The target was an HNH domain-containing protein from metagenomes, with this sequence: MKRTLINKKSKRPIKKLKAEAWRLFSLFIRMRDCLRTTGSVEYGECITCNNTLPFEELQAGHFIPGRHNTNLFSEKGVHAQCKRCNLFLGGNQLEYRRQIIKLYGEGYDEVLEEENKIGKKSSVDELEAIIKFLKEKIKLLEI

The starting design was an 87-residue minibinder: MATPEERRAAREELDRVKKESPPAADAFLADPTNERLYRRATLLARENVRHVAVLEPEGRPLSDEELDRKVAKRIEFMDDMIEESRQ

Predicted starting complex, target first:
């Protein structure tokens, strides 16, 4: 019964790659939204309460809660959010929905919800591609 | 599913929760080992989940079991984010 032992060992590289991809994605999201809302990577507006905060006070907040969902690396499902909204106001979900619709059009909130119903396992190759893509995107934003 | 009266009541309660949550969050973040502050922040988060479920499109009141499940996921997320910020 060797297949279960082999599969157990292969899961550690995926967990590590996922954590690195998330770190880069969070960085990218916060930089993108700071630039969009203030023109500078140093400050950004929280998507749901409109407060302008220093970059280090912003988090990457999901419209669809949870780090295990299909929307984990969704560029349209994740935006810069202050700690109060993200952690303590439940993501400020009603205002977040309004902002998703404002940014991406009527019904896009439902598109994101339907995508979340699809289970997804990222392969090592997919995670490595995401990491490479994010490094390139971040580099472009620093210019 | 929720009646107009249920939605109005939920909106009033959510407005109160949103006024109370920021200072509760600030107090807890300033003293993150304080269990009373943690319990207050998580109680407000629970009320947030309850009322948002009524006010979302086609929303309705949650059963106690549904609320418990959603709150458990929210608390787990909060704990993970707090632990990450301690590094």
């Amino acid at each position: 019964m060797k297949r279960t032992l082999i599969n157990k060992k292969s899961k550690r590289p995926i967990k590590k790659l996922k954590a690195e991809a998330w770190r880069l994605f969070s960085l990218f999201i916060r930089m993108r939204d700071c630039l969009r809302t203030t023109g500078s990577v140093e400050y950004g507006e929280c998507i749901t309460c409109n407060n302008t905060l220093p970059f280090e006070e912003l988090q990457a907040g999901h419209f669809i809660p949870g780090r295990h969902n299909t929307n984990l690396f969704s560029e349209k499902g994740v935006h810069a959010q202050c700690k109060r909204c993200n952690l303590f106001l439940g993501g400020n979900q009603l205002e977040y929905r309004r902002q998703i619709i404002k940014l991406y059009g009527e019904g896009y909130d439902e598109v994101l919800e339907e995508e979340n119903k699809i289970g997804k396992k990222s392969s090592v190759d997919e995670l490595e591609a995401i990491i490479k893509f994010l490094k390139e995107k971040i580099k472009l934003l620093e210019i | 599913m929720a009646t107009p009266e249920e939605r109005r009541a939920a909106r009033e309660e959510l407005d109160r929760v949103k006024k109370e949550s920021p200072p509760a969050a600030d107090a807890f973040l300033a003293d993150p080992t304080n269990e009373r502050l943690y319990r207050r922040a998580t109680l407000l988060a629970r009320e947030n989940v309850r009322h948002v479920a009524v006010l979302e499109p086609e929303g309705r009141p949650l059963s106690d079991e549904e609320l418990d499940r959603k709150v458990a996921k929210r608390i787990e997320f909060m704990d993970d984010m707090i632990e990450e910020s301690r590094q």

All the structures and binding outcomes described here were predicted by computation, and none was measured.

The first mutant carried F77V, which shortened a side chain in the binder's third helix that had rested against the target's Leu87. It was expected to bind about as well as the starting design, which remained the current lead. Val77 lay against the target's Pro65 instead, and among other shifts the binder's Asp80 gained a salt bridge to target Arg67 while its Lys18 lost a hydrogen bond to target Asn92. The gains and losses may have cancelled out.

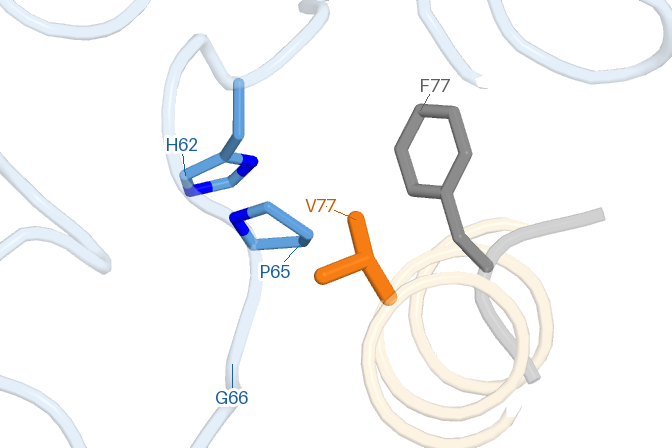
F77V near target His62, Pro65 and Gly66, with the old binder laid onto the new pose, the old side chain gray, the new one orange and target residues blue. These views use one predicted model apiece and draw its polar contacts as dashes; some don't hold up in repeat predictions, and the text doesn't count them.

K18F and R74N together replaced two hydrogen-bond donors. Lys18, in the binder's first helix, had bonded to target Asn92, and Arg74, in its third, to the backbone of target Gly90. This mutant was expected to be a weaker binder, and it could not be placed reliably on the target. Phenylalanine has no donor in its side chain and asparagine has much less reach than arginine, so either replacement could have been responsible.

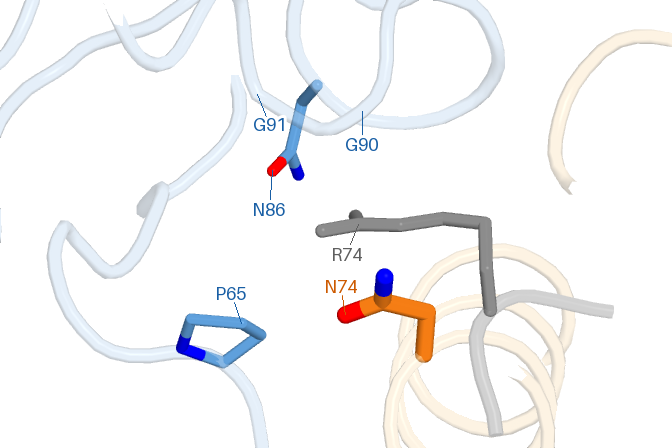
R74N beside target Pro65, Asn86, Gly90 and Gly91.

F77V returned alongside P22A. The binder's Pro22, in the first helix, had only grazed target Arg84, while its Phe77 lay on target Leu87. The pair was computed to be favorable, and the mutant became the current lead. Ala22 settled against target Arg84 and Val77 had no consistent partner, while the binder's Glu56 lost both a salt bridge to target Arg97 and its closeness to the like-charged target Glu113. Since F77V alone had been neutral, P22A probably supplied the benefit, perhaps because alanine restores the backbone hydrogen bond that proline denies a helix.

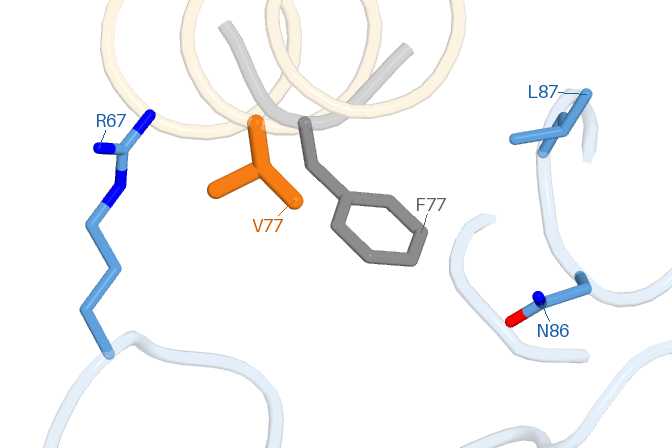
F77V with target Arg67, Asn86 and Leu87.

Two replacements in the first helix followed, L14G and A25K. The binder's Leu14 had brushed target Leu94, and its Ala25 had sat against target Phe88. The result was expected to be a much weaker binder than the current lead, and no dependable complex emerged. A long, charged lysine may not fit where a methyl group met an aromatic ring, and glycine could also have loosened the helix.

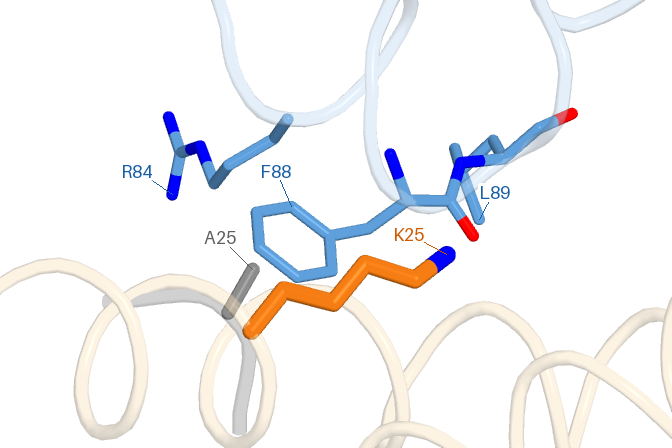
A25K laid onto the earlier design's pose, near target Arg84, Phe88 and Leu89.

E56L changed a residue in the loop after the binder's second helix, which in the current lead made only glancing contact with target Gln93 and Leu94. This single replacement was computed to be strongly unfavorable, leaving the binding mode uncertain. Such light contacts did not explain so large an effect. The glutamate had paired with target Arg97 in the starting design, however, so its charge may still have mattered.

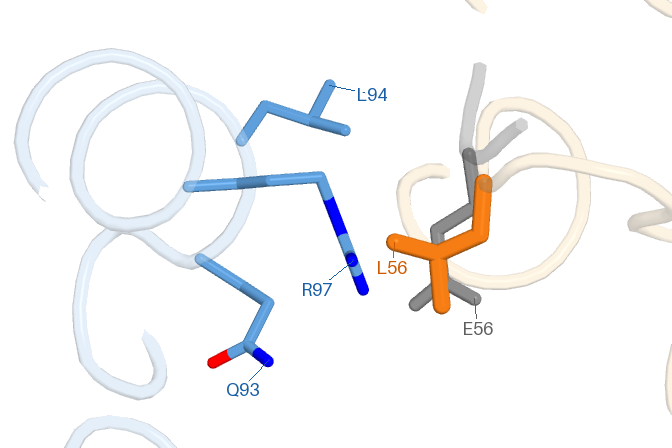
E56L alongside target Gln93, Leu94 and Arg97.

The next mutant combined S21W in the first helix with D80E in the third. The binder's Ser21 had just reached target Leu89, and its Asp80 had no stable contact with the target. A far weaker binder was expected, with no trustworthy placement. Crowding by the bulky tryptophan seemed a likelier cause than the modest lengthening of an acid, although the two were not separated.

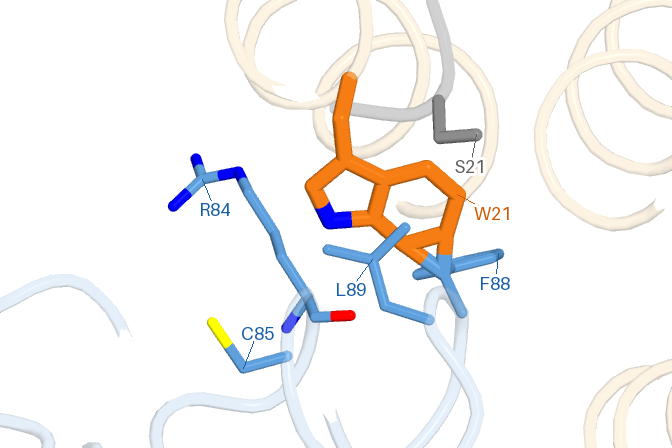
S21W among target Arg84, Cys85, Phe88 and Leu89.

A25V enlarged the binder's alanine facing target Phe88, and R74E reversed the charge of its arginine lying against target Gly90. Together they were computed to be unfavorable, and the arrangement of the chains was left in doubt. Valine might have been too large for a close approach to the ring, while glutamate could not donate hydrogen bonds to the target's backbone as arginine can.

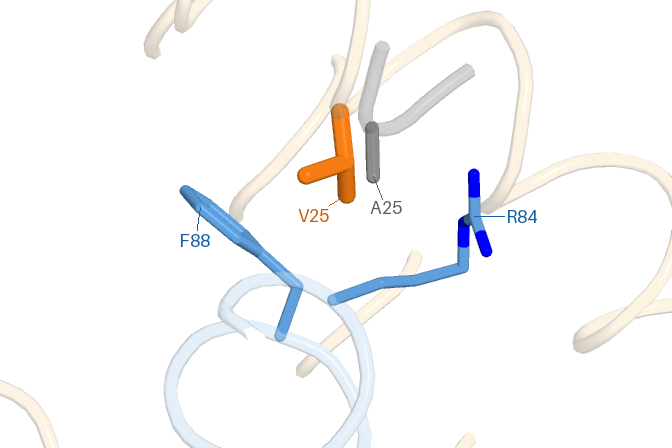
A25V next to target Arg84 and Phe88.

L14S and D80H altered two peripheral binder positions: Leu14 had skimmed target Leu94, and Asp80 had lacked a regular partner. The mutant was expected to be a weaker binder and gave no reliable structure of the complex. The old contacts offered little explanation. Both mutants that removed Leu14 had fared poorly, so it may have supported the binder's own fold, but each carried a second replacement.

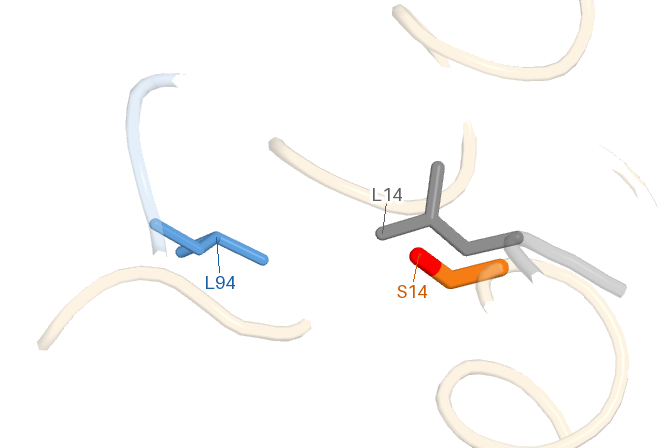
L14S and the target's Leu94.

V52K, in the second helix, was paired with R74M. The binder's Val52 had leaned on target Leu94, and its Arg74 on target Gly90. This combination was computed to be highly unfavorable, and the binder found no well-defined position. Lysine would have brought a charge to a nonpolar contact, and methionine would have kept much of arginine's length without its hydrogen-bonding tip. Either could have contributed.

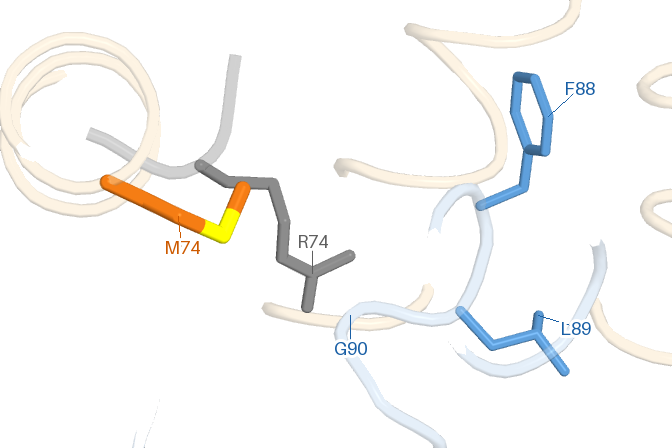
R74M laid onto the earlier design's pose, with target Phe88, Leu89 and Gly90.

S21A and M81S made two binder side chains smaller. Ser21 had lightly touched target Leu89, and Met81, in the third helix, had rested on target Leu87. The mutant was expected to be a much stronger binder and took over as the current lead. Ser81 kept the Leu87 contact and added a hydrogen bond to target Gln59, while Ala21 grazed target Phe88 and Leu89. Elsewhere the binder's Asn48 bonded to the backbone of target Leu89, its Val52 met target Gln93, and its Glu56 regained the salt bridge to target Arg97. Smaller side chains may have let the whole binder seat better, though neither replacement could be credited alone.

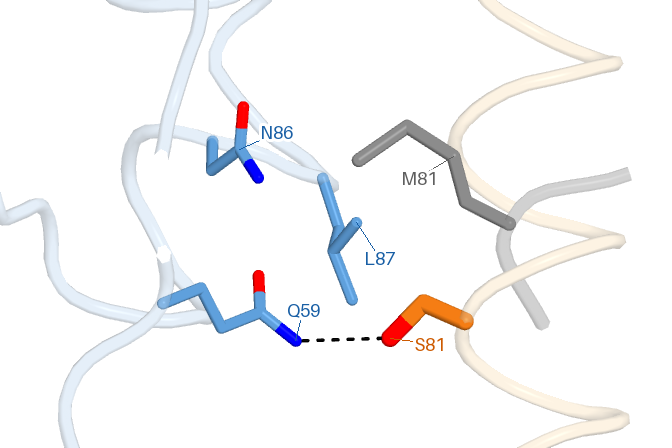
M81S with target Gln59, Asn86 and Leu87.

In the binder's loop, E56D shortened the acid that paired with target Arg97 near target Glu113, and P57A removed a proline lying against the same arginine. The two were computed to be unfavorable. Asp56 kept the salt bridge, stayed near Glu113 and touched target Leu94, but Ala57 made no lasting contact, and the binder's Ser81 lost its bond to target Gln59. Keeping the charge was evidently not enough, so glutamate's reach or proline's rigid ring probably counted too.

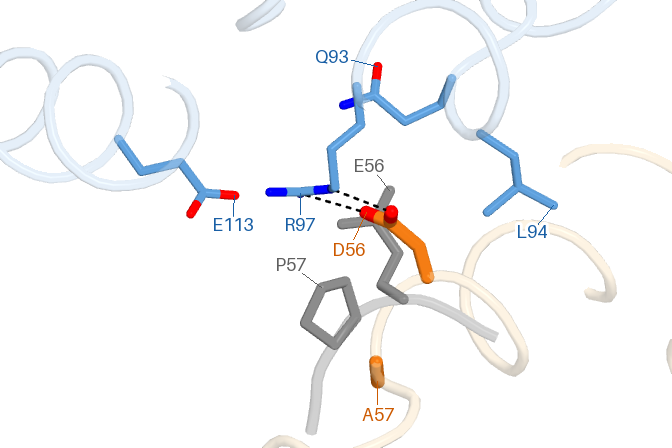
E56D and P57A near target Gln93, Leu94, Arg97 and Glu113.

V77L lengthened a third-helix residue that had only brushed target Pro65, Asn86 and Leu87. The mutant was expected to be a weaker binder than the current lead. Leu77 pressed against target His62 and Pro65, and the binder's Glu76 lost a salt bridge to target Arg67. These contacts did not clearly explain the result, nor did size alone, since the larger phenylalanine had matched valine in the starting design.

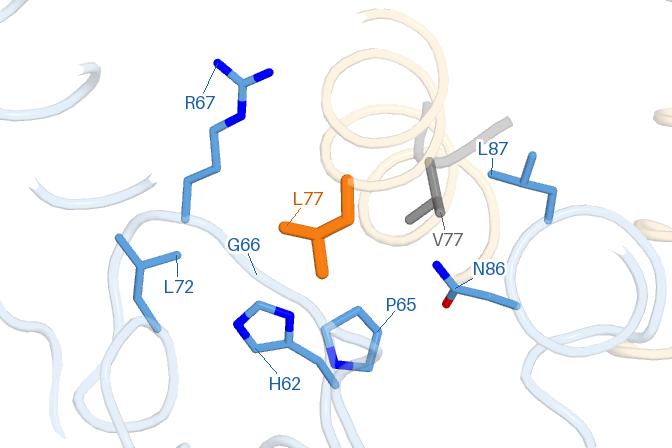
V77L amid target His62, Pro65, Gly66, Arg67, Leu72, Asn86 and Leu87.

R11E reversed a charge in the first helix, where the arginine had made marginal contact with target Leu94. It was computed to be about neutral, and the current lead was kept. Glu11 had no regular contact with the target, as suited a position at the rim. The salt bridge from binder Glu76 to target Arg67 disappeared here too, which suggested that it contributed little.

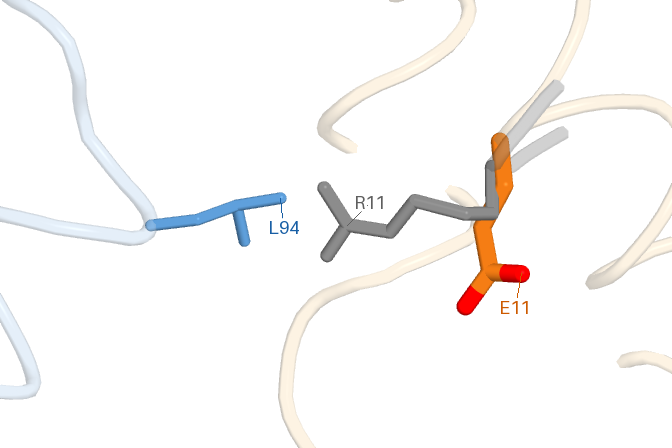
R11E shown with target Leu94.

A41R put a long, charged side chain in the second helix, where alanine had touched target Phe88. This replacement was computed to be unfavorable. Arg41 lay along target Leu87 and Phe88, and the binder's Arg74 gained backbone bonds to target His62 and Phe63. However, the binder's Lys18, Ala22 and Leu29 lost their respective contacts with target Asn92, Arg84 and Phe88. Making room for the arginine may have pushed the first helix away.

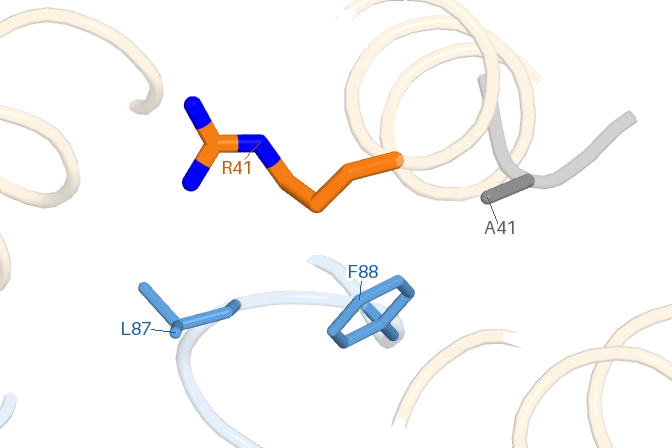
A41R beside target Leu87 and Phe88.

K18V and R74F swapped two basic binder residues for nonpolar ones. Lys18 had bonded to target Asn92, while Arg74 had lain against target Pro65 and Gly90 and bonded to target Gln93 and the Gly90 backbone. The mutant was expected to be a far weaker binder. Val18 had no steady partner, and Phe74 preserved the packing without the hydrogen bonds. Those polar links therefore seemed important, though the cost could not be divided between the positions.

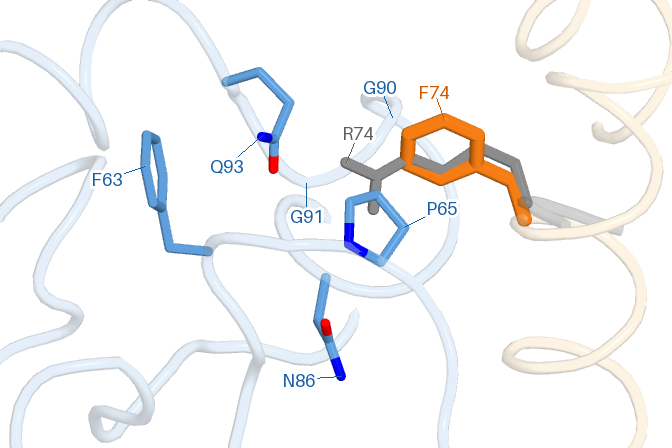
R74F among target Phe63, Pro65, Asn86, Gly90, Gly91 and Gln93.

N48D and E56H came next. The binder's Asn48, in the second helix, had bonded to the backbone of target Leu89, and its Glu56 had paired with target Arg97. The combination was computed to be very unfavorable, with no credible bound arrangement. Aspartate resembles asparagine in shape but lacks its amide donor, and histidine lacks glutamate's negative charge, so either interaction or both may have failed.

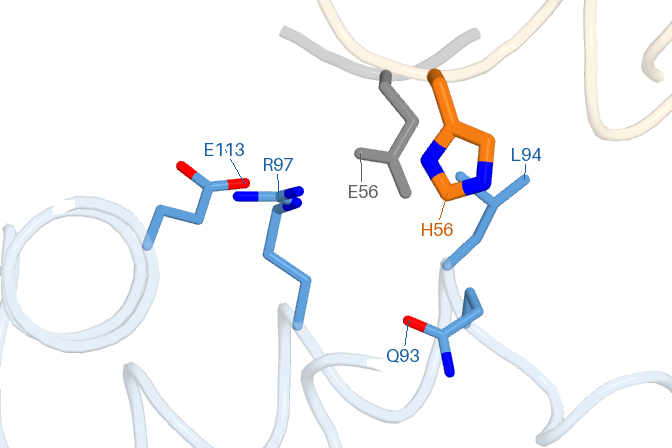
E56H with target Gln93, Leu94, Arg97 and Glu113.

A45I enlarged a second-helix residue that had made no consistent contact with the target. A much stronger binder was expected, and this mutant became the current lead. Ile45 reached target Phe88, and the binder's Asn48 added packing against target Leu89, although the salt bridge from binder Glu76 to target Arg67 was lost. Isoleucine probably filled a gap beside the aromatic ring, burying nonpolar surface that alanine had been too short to cover.

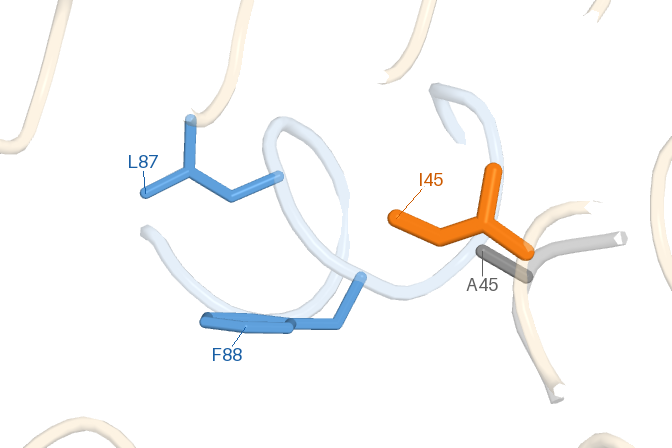
A45I near target Leu87 and Phe88.

A21I made the same exchange in the first helix, where alanine had just touched target Phe88 and Leu89. It was computed to be strongly unfavorable. Ile21 pressed on both residues, but the binder's Lys18 lost contact with target Leu89, its Asn48 lost the bond to that residue's backbone, and its Val52 left target Gln93. The extra bulk seemed to act as a wedge, consistent with the poor showing of the mutant containing S21W.

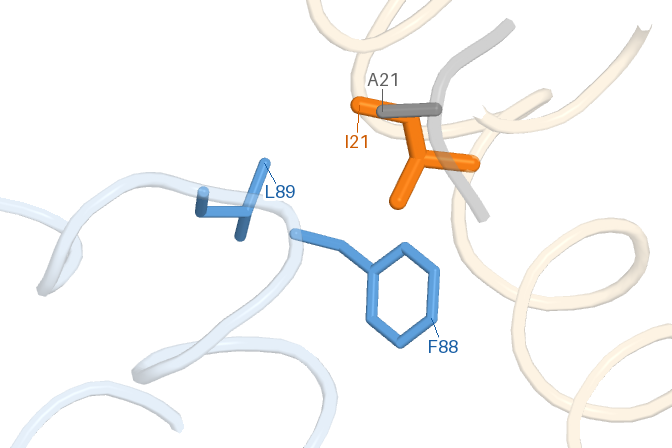
A21I next to target Phe88 and Leu89.

The best design overall carried S21A, P22A, A45I, F77V and M81S, and was expected to be a much stronger binder than the start, with a confidently predicted interface. Its sequence was: MATPEERRAAREELDRVKKEAAPAADAFLADPTNERLYRRATLLIRENVRHVAVLEPEGRPLSDEELDRKVAKRIEVMDDSIEESRQ

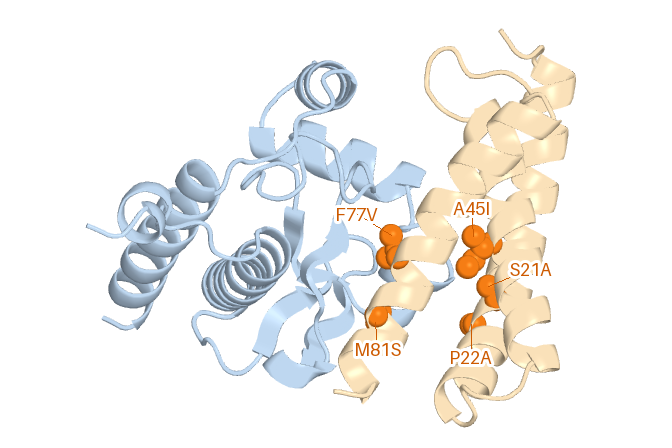
The whole final complex, with the target pale blue, the binder pale orange and the side chains that differ from the start as orange spheres.

The predictions favored a binder that enclosed the target's Leu87, Phe88 and Leu89 with closely fitted, mostly nonpolar side chains. The binder's Ala25, Phe28, Leu29, Ala41, Ile45 and Met78 surrounded Phe88, while its Val52 and Leu55 covered target Leu94. Size depended on location: binder position 45 rewarded a larger hydrophobic residue, whereas 21, 41 and probably 25 did best as alanine. Alanine also appeared preferable to proline at 22, valine sufficed at 77, and serine at 81, introduced together with Ala21, offered a hydrogen bond to target Gln59.

Around that core, the predictions favored keeping the binder's polar anchors: Lys18 for target Asn92, Asn48 for the backbone of target Leu89, Arg74 for target Gly90 and Gln93, and Glu56 with Pro57 for target Arg97. Of these, only Glu56 was tested by a lone replacement. The changes to avoid were stripping those anchors of their charge or hydrogen-bond donors, putting charged residues into the nonpolar contacts, and adding bulk where the surfaces already met, since a new contact at one position could cost established ones elsewhere.